# Designing a minibinder against a Rhodocytophaga DUF3471 protein

The target is the DUF3471 domain-containing protein from Rhodocytophaga.

Target sequence: MYFPFILILLLTSSFTTSTPTNSFSGLHFFNVADVKEYEGIYSFQEDSPVRKYTITSKDNDLYGEADSYGANKLVKQAEADTFVSTSTYGSTIIFTRDGSTKKVTGLRLIIQGNTLQASRDK

Starting binder: MSVEEQIAEILKKLSPKEQEIFKRIVKKYPDEDFQEILVELFKKNKISVKEVEYLEKLLDKKPPTEAKKVLNLIHMIAN

Co-folded model of the target and the binder:
Amino acid sequence: MYFPFILILLLTSSFTTSTPTNSFSGLHFFNVADVKEYEGIYSFQEDSPVRKYTITSKDNDLYGEADSYGANKLVKQAEADTFVSTSTYGSTIIFTRDGSTKKVTGLRLIIQGNTLQASRDK
Amino acid sequence: MSVEEQIAEILKKLSPKEQEIFKRIVKKYPDEDFQEILVELFKKNKISVKEVEYLEKLLDKKPPTEAKKVLNLIHMIAN
């Protein structure tokens, strides 16, 4: 398990706890144990070239499906809430959150310099 | 096979009402690249005639060059 290796990356770090570090927070991005918070149906704005985006999960992987075009795996990136689709042309999916509740409330789909905004249905 | 021949093959499989819808968008957008993308999406079952109607409404007020860009965007998102 690499998890002790953050602490272990400081293998030398039989250190007393100094201050907690933001680095610890960063490592949780690489191994998010529960991607279920992103699951749901997201609706694009009226007049969008696509109407909805469906997020599902399986075995801690995320899958995204625009309309009924077929699901593609979403690969987590280093940036928070950011994924890249494995579809042929790719796309970047960035989930958005409510600033107060921190709940996922939407997503942006970015492809070929175009950004499409969707709001979470539930 | 030419895009015209592919359209003819698609039309043979459609009801009279569906043919009218498909013919209308093809007539409205005679650009061959546009039609090739539309045909590919239809042949791959990415869109149906119902989605063609939606697409026509979406594109209704766009110049032909913008309409092709929108269809190409849909193609990239769908694949």

All structures and binding outcomes here are computed, not measured.

## 1. Mutant L58->Q/I77->V

Binder L58 rests against target D47, S48 and P49, and binder I77 against target V50, L109 and I111. How does replacing both change affinity?

Result: Predicted affinity falls, so the starting design stays. Q58 only grazes the target loop and V77 loses target L109, suggesting a cost in hydrophobic contact.

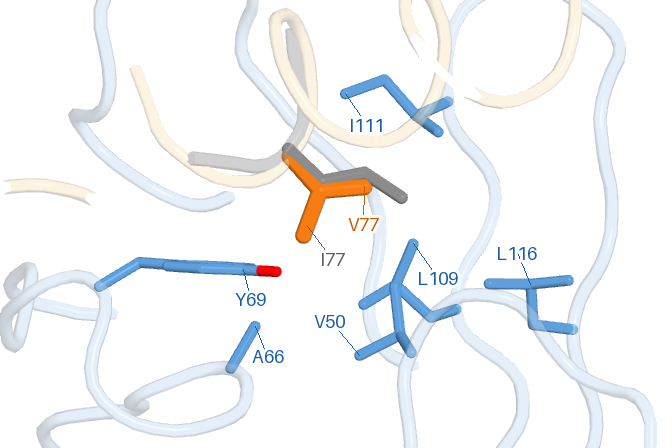
I77->V near target V50, L109 and I111, with the old side chain gray, the new one orange and target residues blue. Each close-up shows one of several predicted models, with close polar atoms joined by dashes; the text follows the consensus of the predictions, so the two can differ.

## 2. Mutant K46->L/A78->F

Binder K46 and A78 both touch target Y69, and K46 hydrogen-bonds to its backbone. What do these replacements do to binding?

Result: They severely impair predicted binding. The model cannot place the binder reliably, leaving the cause unclear.

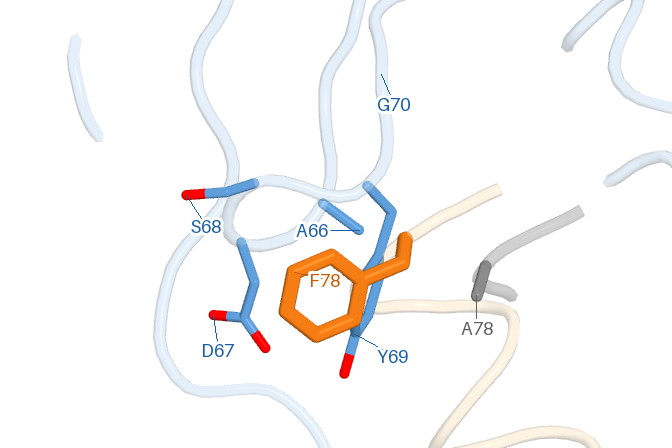
A78->F, overlaid on the earlier pose, near target A66, D67 and Y69.

## 3. Mutant Q35->L/H75->F

Binder Q35 has no lasting target contact, while H75 lies against target Y89. Does binding rise?

Result: No, predicted binding falls. F75 still meets target Y89, but binder L58 loses its packing against target D47, S48 and P49, perhaps through a shift in position.

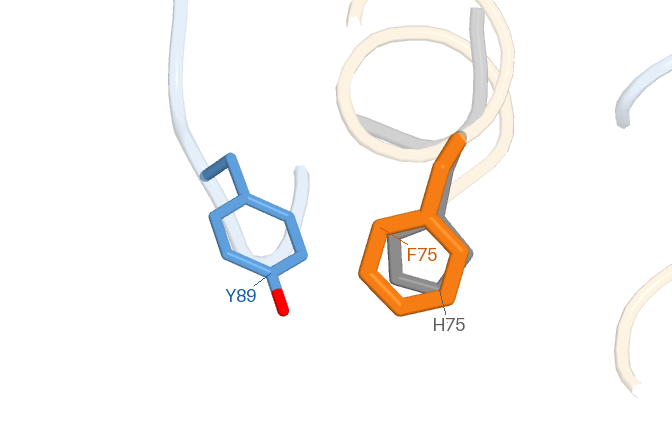
H75->F beside target Y89.

## 4. Mutant M76->Q/A78->V

Binder M76 contacts target Y89 and Q112, and A78 contacts target Y69. What happens to affinity?

Result: Predicted affinity holds about steady, and the mutant is not kept. Both positions retain their partners. Binder E51 gains a hydrogen bond to target S68, possibly offsetting the one binder K46 loses.

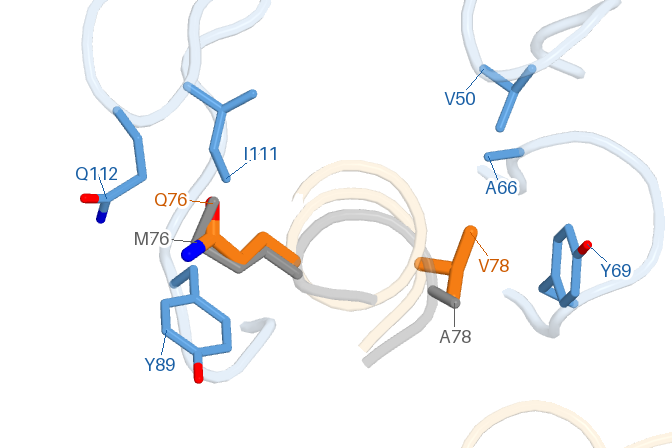
M76->Q/A78->V near target Y69, Y89 and Q112.

## 5. Mutant L58->K/L73->Y/I77->Q/A78->E

Binder L58 and L73 share target P49, I77 meets target V50, L109 and I111, and A78 touches target Y69. How do the replacements affect binding?

Result: They greatly weaken predicted binding, and no dependable pose emerges. Polar and charged groups probably suit this largely hydrophobic surface poorly, though no single replacement can be blamed.

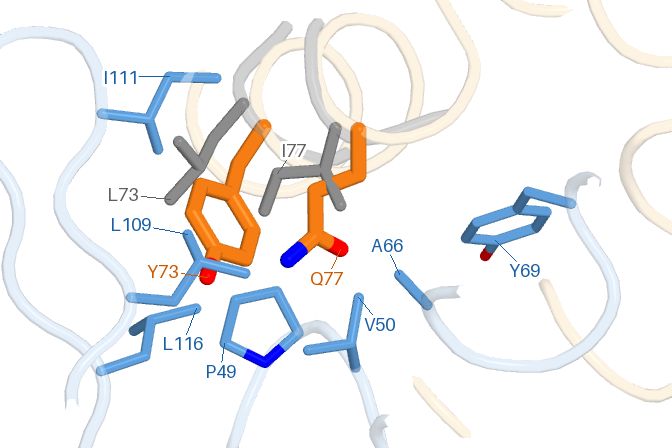
I77->Q/L73->Y, overlaid on the earlier pose, near target P49, V50, L109 and I111.

## 6. Mutant K46->N/E51->D

Binder K46 hydrogen-bonds to the backbone of target Y69, while binder E51 has no consistent partner. Does binding strengthen?

Result: Yes, predicted binding rises, making this the best design so far. Binder N46 gives up that bond, but D51 forms a salt bridge with target R51 and hydrogen bonds with target S68. The shorter side chain seems to position its carboxylate well, despite the like charge of nearby target D67.

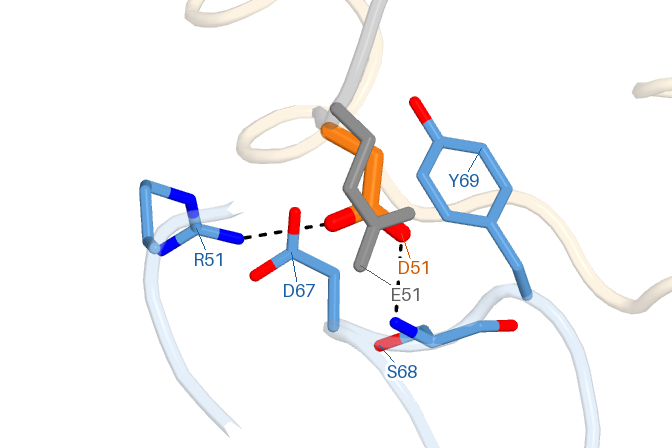
E51->D, with the old binder overlaid on the new pose, near target R51, D67 and S68.

## 7. Mutant F42->V/A78->F

Binder F42 brushes target Y69. Binder A78 lies against that tyrosine, and its backbone hydrogen-bonds to target N72. How does affinity change?

Result: Predicted affinity falls. V42 loses contact, while F78 spreads across target V50, A66, D67 and Y69. The contacts do not explain the drop; removing F42's ring might loosen the binder's own fold.

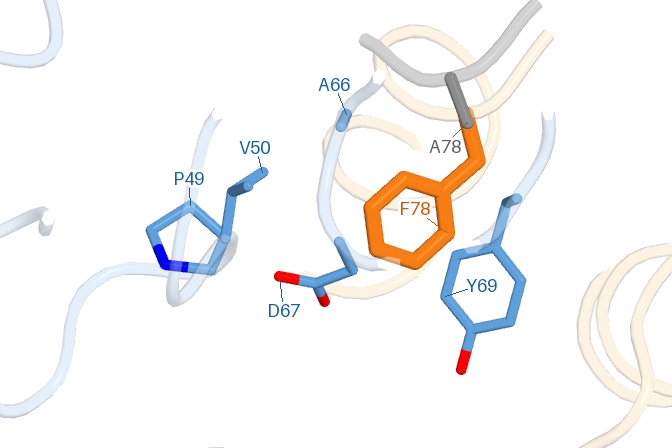
A78->F near target V50, A66, D67 and Y69.

## 8. Mutant F42->M/N45->M/L73->I/M76->R

Binder F42 and N45 skim target Y69 and S68, respectively. Binder L73 meets target P49 and N114, and M76 meets target Y89, I111 and Q112. What does this mutant do to binding?

Result: It impairs predicted binding. R76 adds a hydrogen bond to target Q112, but I73 loses target N114 and binder I77 loses target P49 and L116. The lost packing may outweigh the new bond.

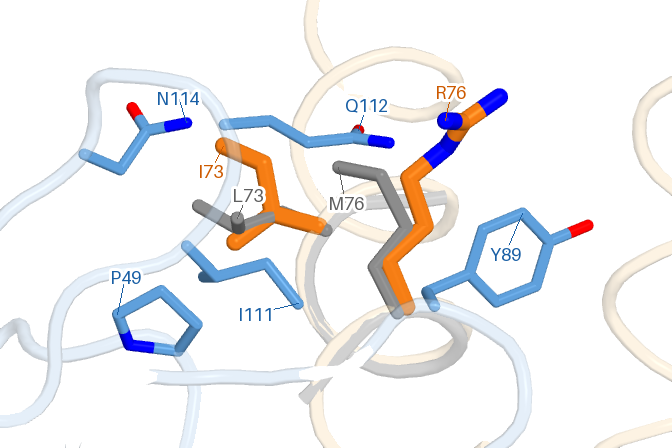
M76->R/L73->I near target P49, Y89, Q112 and N114.

## 9. Mutant Y54->N/A78->S

Binder Y54 covers target V50 and R51 and hydrogen-bonds to the backbone of target S48. Binder A78 meets target Y69 and N72. Does binding rise?

Result: No, predicted binding falls sharply. S78 preserves alanine's contacts, whereas N54 keeps only target R51, making the missing aromatic ring the likelier cause.

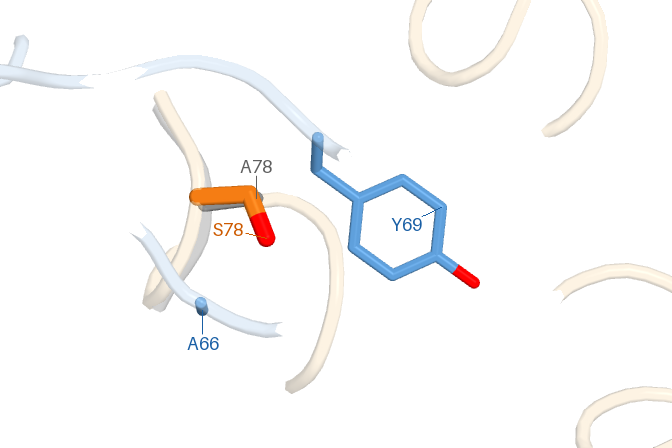
A78->S beside target A66 and Y69.

## 10. Mutant N45->I/A78->Y

Binder N45 lightly touches target S68, and A78 contacts target Y69 and N72. What happens to affinity?

Result: Predicted affinity stays roughly level, and neither replacement is kept. I45 reaches target Y69, while Y78 covers target V50, A66, D67 and Y69 and hydrogen-bonds to that aspartate. A ring apparently fits here, but extra contact need not bring a gain.

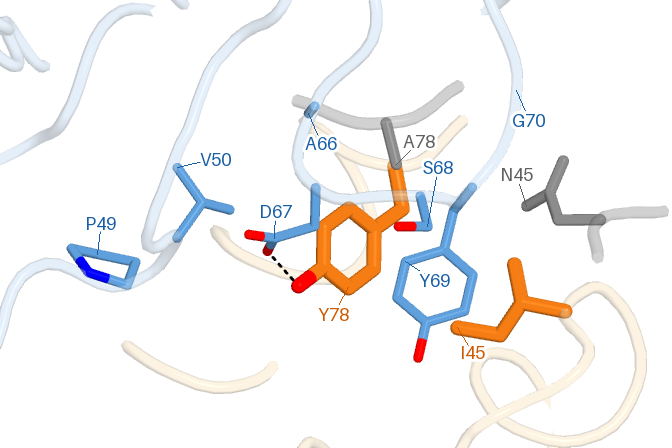
A78->Y/N45->I near target V50, A66, D67 and Y69.

## 11. Mutant K23->E/K50->D/Y54->F/L58->Y

Binder K23 has no stable target contact, and K50 grazes target R51. Binder Y54 engages target S48, V50 and R51, and L58 touches target D47 and P49. How is binding affected?

Result: Predicted binding is enhanced, and all four replacements carry forward. F54 loses the hydrogen bond to target S48 but covers target P49, V50 and R51. Y58 lies along target D47 to P49, hydrogen-bonding to that aspartate's backbone. Two rings plausibly suit this proline-containing loop, though the charge changes may contribute.

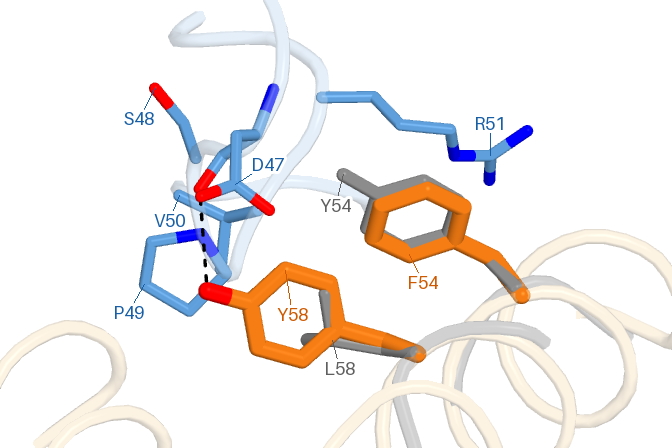
Y54->F/L58->Y along target D47 to R51.

## 12. Mutant D51->E/M76->S

Binder D51 pairs with target R51 and hydrogen-bonds to target S68, while M76 touches target Y89 and Q112. Does binding improve?

Result: No, it is predicted to fall. E51 keeps the hydrogen bonds but loses the salt bridge, again suggesting that length matters. S76 hydrogen-bonds to target Q112, although its smaller size may also cost something.

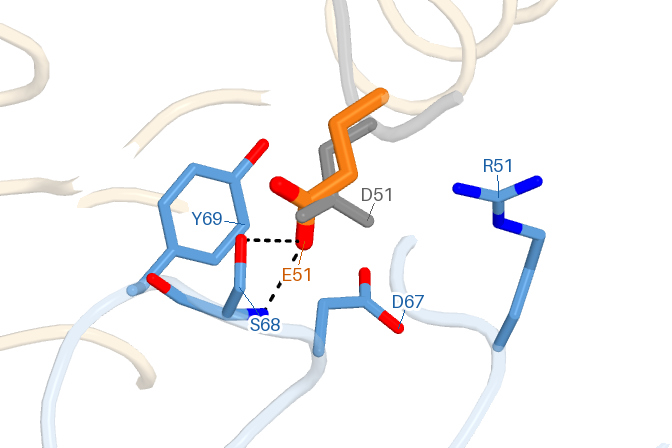
D51->E near target R51, D67 and S68.

## 13. Mutant Y29->F/K62->L

Binder Y29 has no regular target partner, and K62 forms a salt bridge with target D47. How does affinity respond?

Result: Predicted affinity rises, and this becomes the best design so far. Neither new residue holds a target contact, so the gain has no direct explanation. The binder may settle differently: its I74 gains target V50, and its N79 regains a hydrogen bond to target T88.

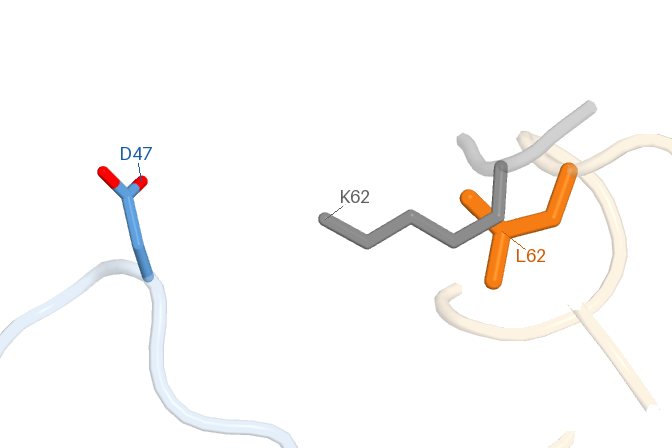
K62->L near target D47.

## 14. Mutant Y58->K/L73->V/I77->E/A78->S

Binder Y58 engages target D47 to P49, L73 meets target N114, I77 meets target L109 and L116, and A78 meets target Y69 and N72. What do the replacements do to binding?

Result: They impair predicted binding. K58 hydrogen-bonds to the target loop's backbone and E77 to target Y53 and S91, while V73 scarcely makes contact. These bonds probably cannot repay lost packing and the cost of taking charges out of water.

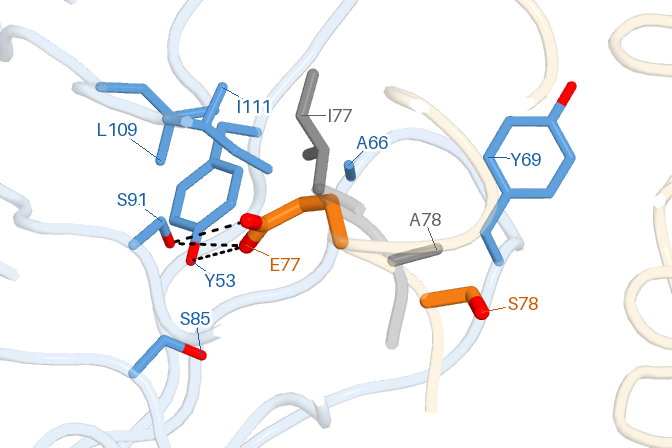
I77->E/A78->S near target Y53, Y69, S91 and L109.

## 15. Mutant F54->E/I74->Q

Binder F54 sits against target P49 and R51, and I74 against target P49, V50 and Y69. Does binding rise?

Result: No, predicted binding drops steeply, and the binder's placement becomes uncertain. Making both side chains polar likely removes important hydrophobic cover around target P49.

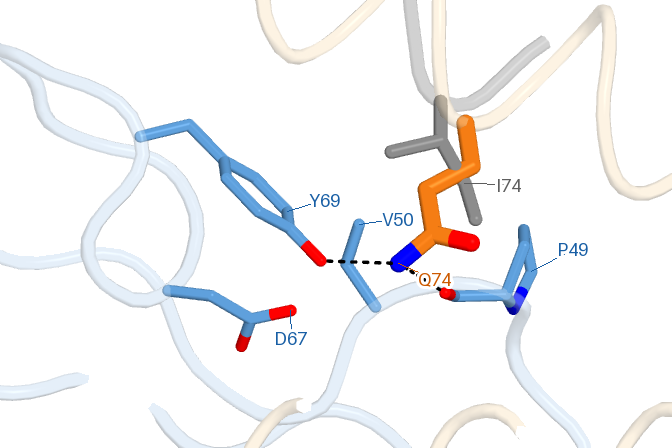
I74->Q near target P49, V50 and Y69.

## 16. Mutant S48->T/Y58->T

The backbone of binder S48 hydrogen-bonds to target S68, while binder Y58 runs along target D47 to P49. How does affinity change?

Result: Predicted affinity falls greatly. T48 only brushes target S68, and T58 hardly reaches target P49. Both positions lose their hydrogen bonds, and threonine is probably too short to replace the ring.

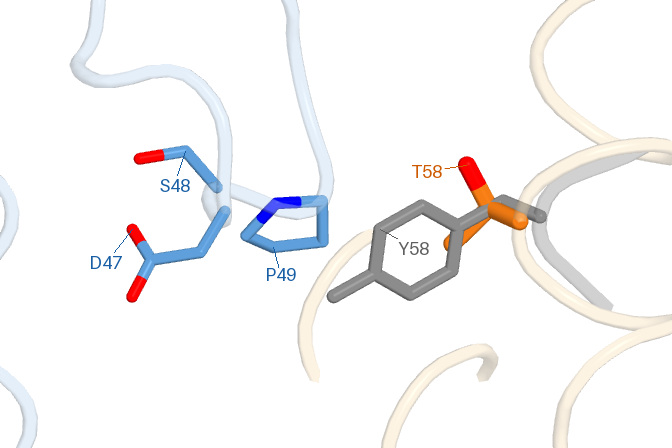
Y58->T beside target D47, S48 and P49.

## 17. Mutant L41->K/F54->L

Binder L41 touches target Y69, and F54 touches target P49 and R51. What does this pair do to binding?

Result: It strongly impairs predicted binding, leaving no trustworthy pose. Leucine may be a poor substitute for a flat ring, or lysine may disturb packing at position 41.

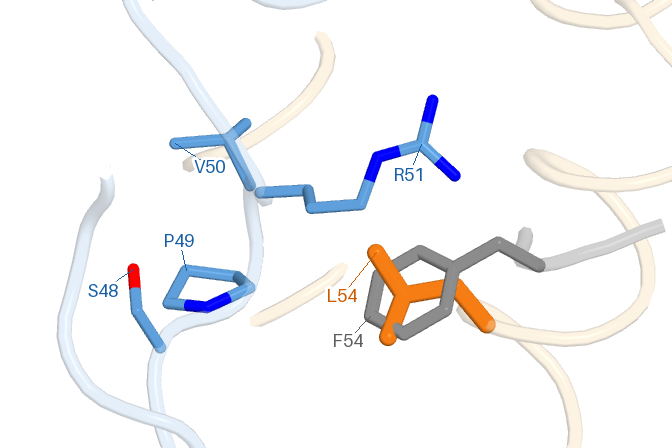
F54->L near target P49, V50 and R51.

## 18. Mutant S48->T/D51->L/L73->Y/A78->P

Binder S48 and D51 hydrogen-bond to target S68, and D51 also pairs with target R51. Binder L73 meets target N114, and A78 meets target Y69 and N72. Does binding increase?

Result: No, predicted binding falls heavily, and the model finds no convincing arrangement. Leucine cannot reproduce aspartate's polar bonds, and proline may distort the end of the helix.

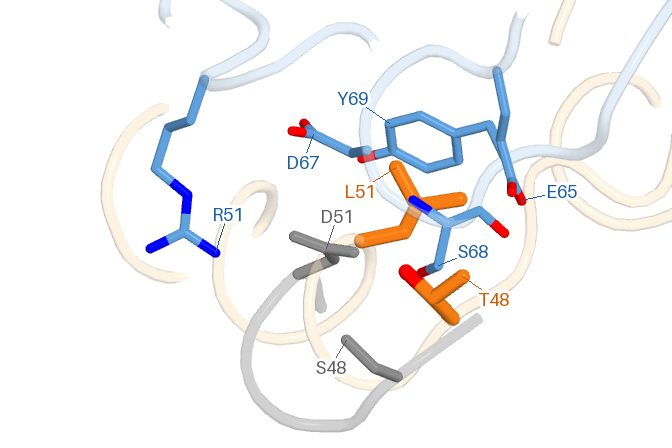
D51->L/S48->T, overlaid on the earlier pose, near target R51, D67 and S68.

## What this target wants

Mutant 13 is the best overall, with predicted binding far stronger than the start. It carries K23->E/Y29->F/K46->N/K50->D/E51->D/Y54->F/L58->Y/K62->L.

Final binder: MSVEEQIAEILKKLSPKEQEIFERIVKKFPDEDFQEILVELFKKNNISVDDVEFLEKYLDKLPPTEAKKVLNLIHMIAN

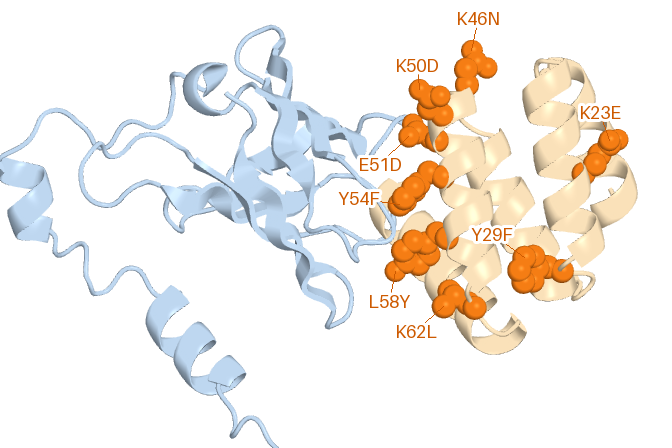
The final complex, with the target pale blue, the binder pale orange and side chains that differ from the start as orange spheres.

Because replacements always come in groups, individual preferences are inferences. The predictions favor aromatic rings at binder positions 54 and 58, around target P49, and aspartate at binder position 51, linking target R51 and S68. They also favor keeping the binder's hydrophobic side chains: L41 and I74 against target Y69, L73 beside target N114, M76 against target Y89 and I111, and I77 against target L109 and L116. Alanine suffices at binder position 78, where larger residues show no advantage.

The predictions argue against shrinking the rings at binder positions 54 and 58, lengthening or removing the acid at 51, and making 41, 74 or 77 polar. On this surface, they favor preserving hydrophobic packing over trading it for extra hydrogen bonds.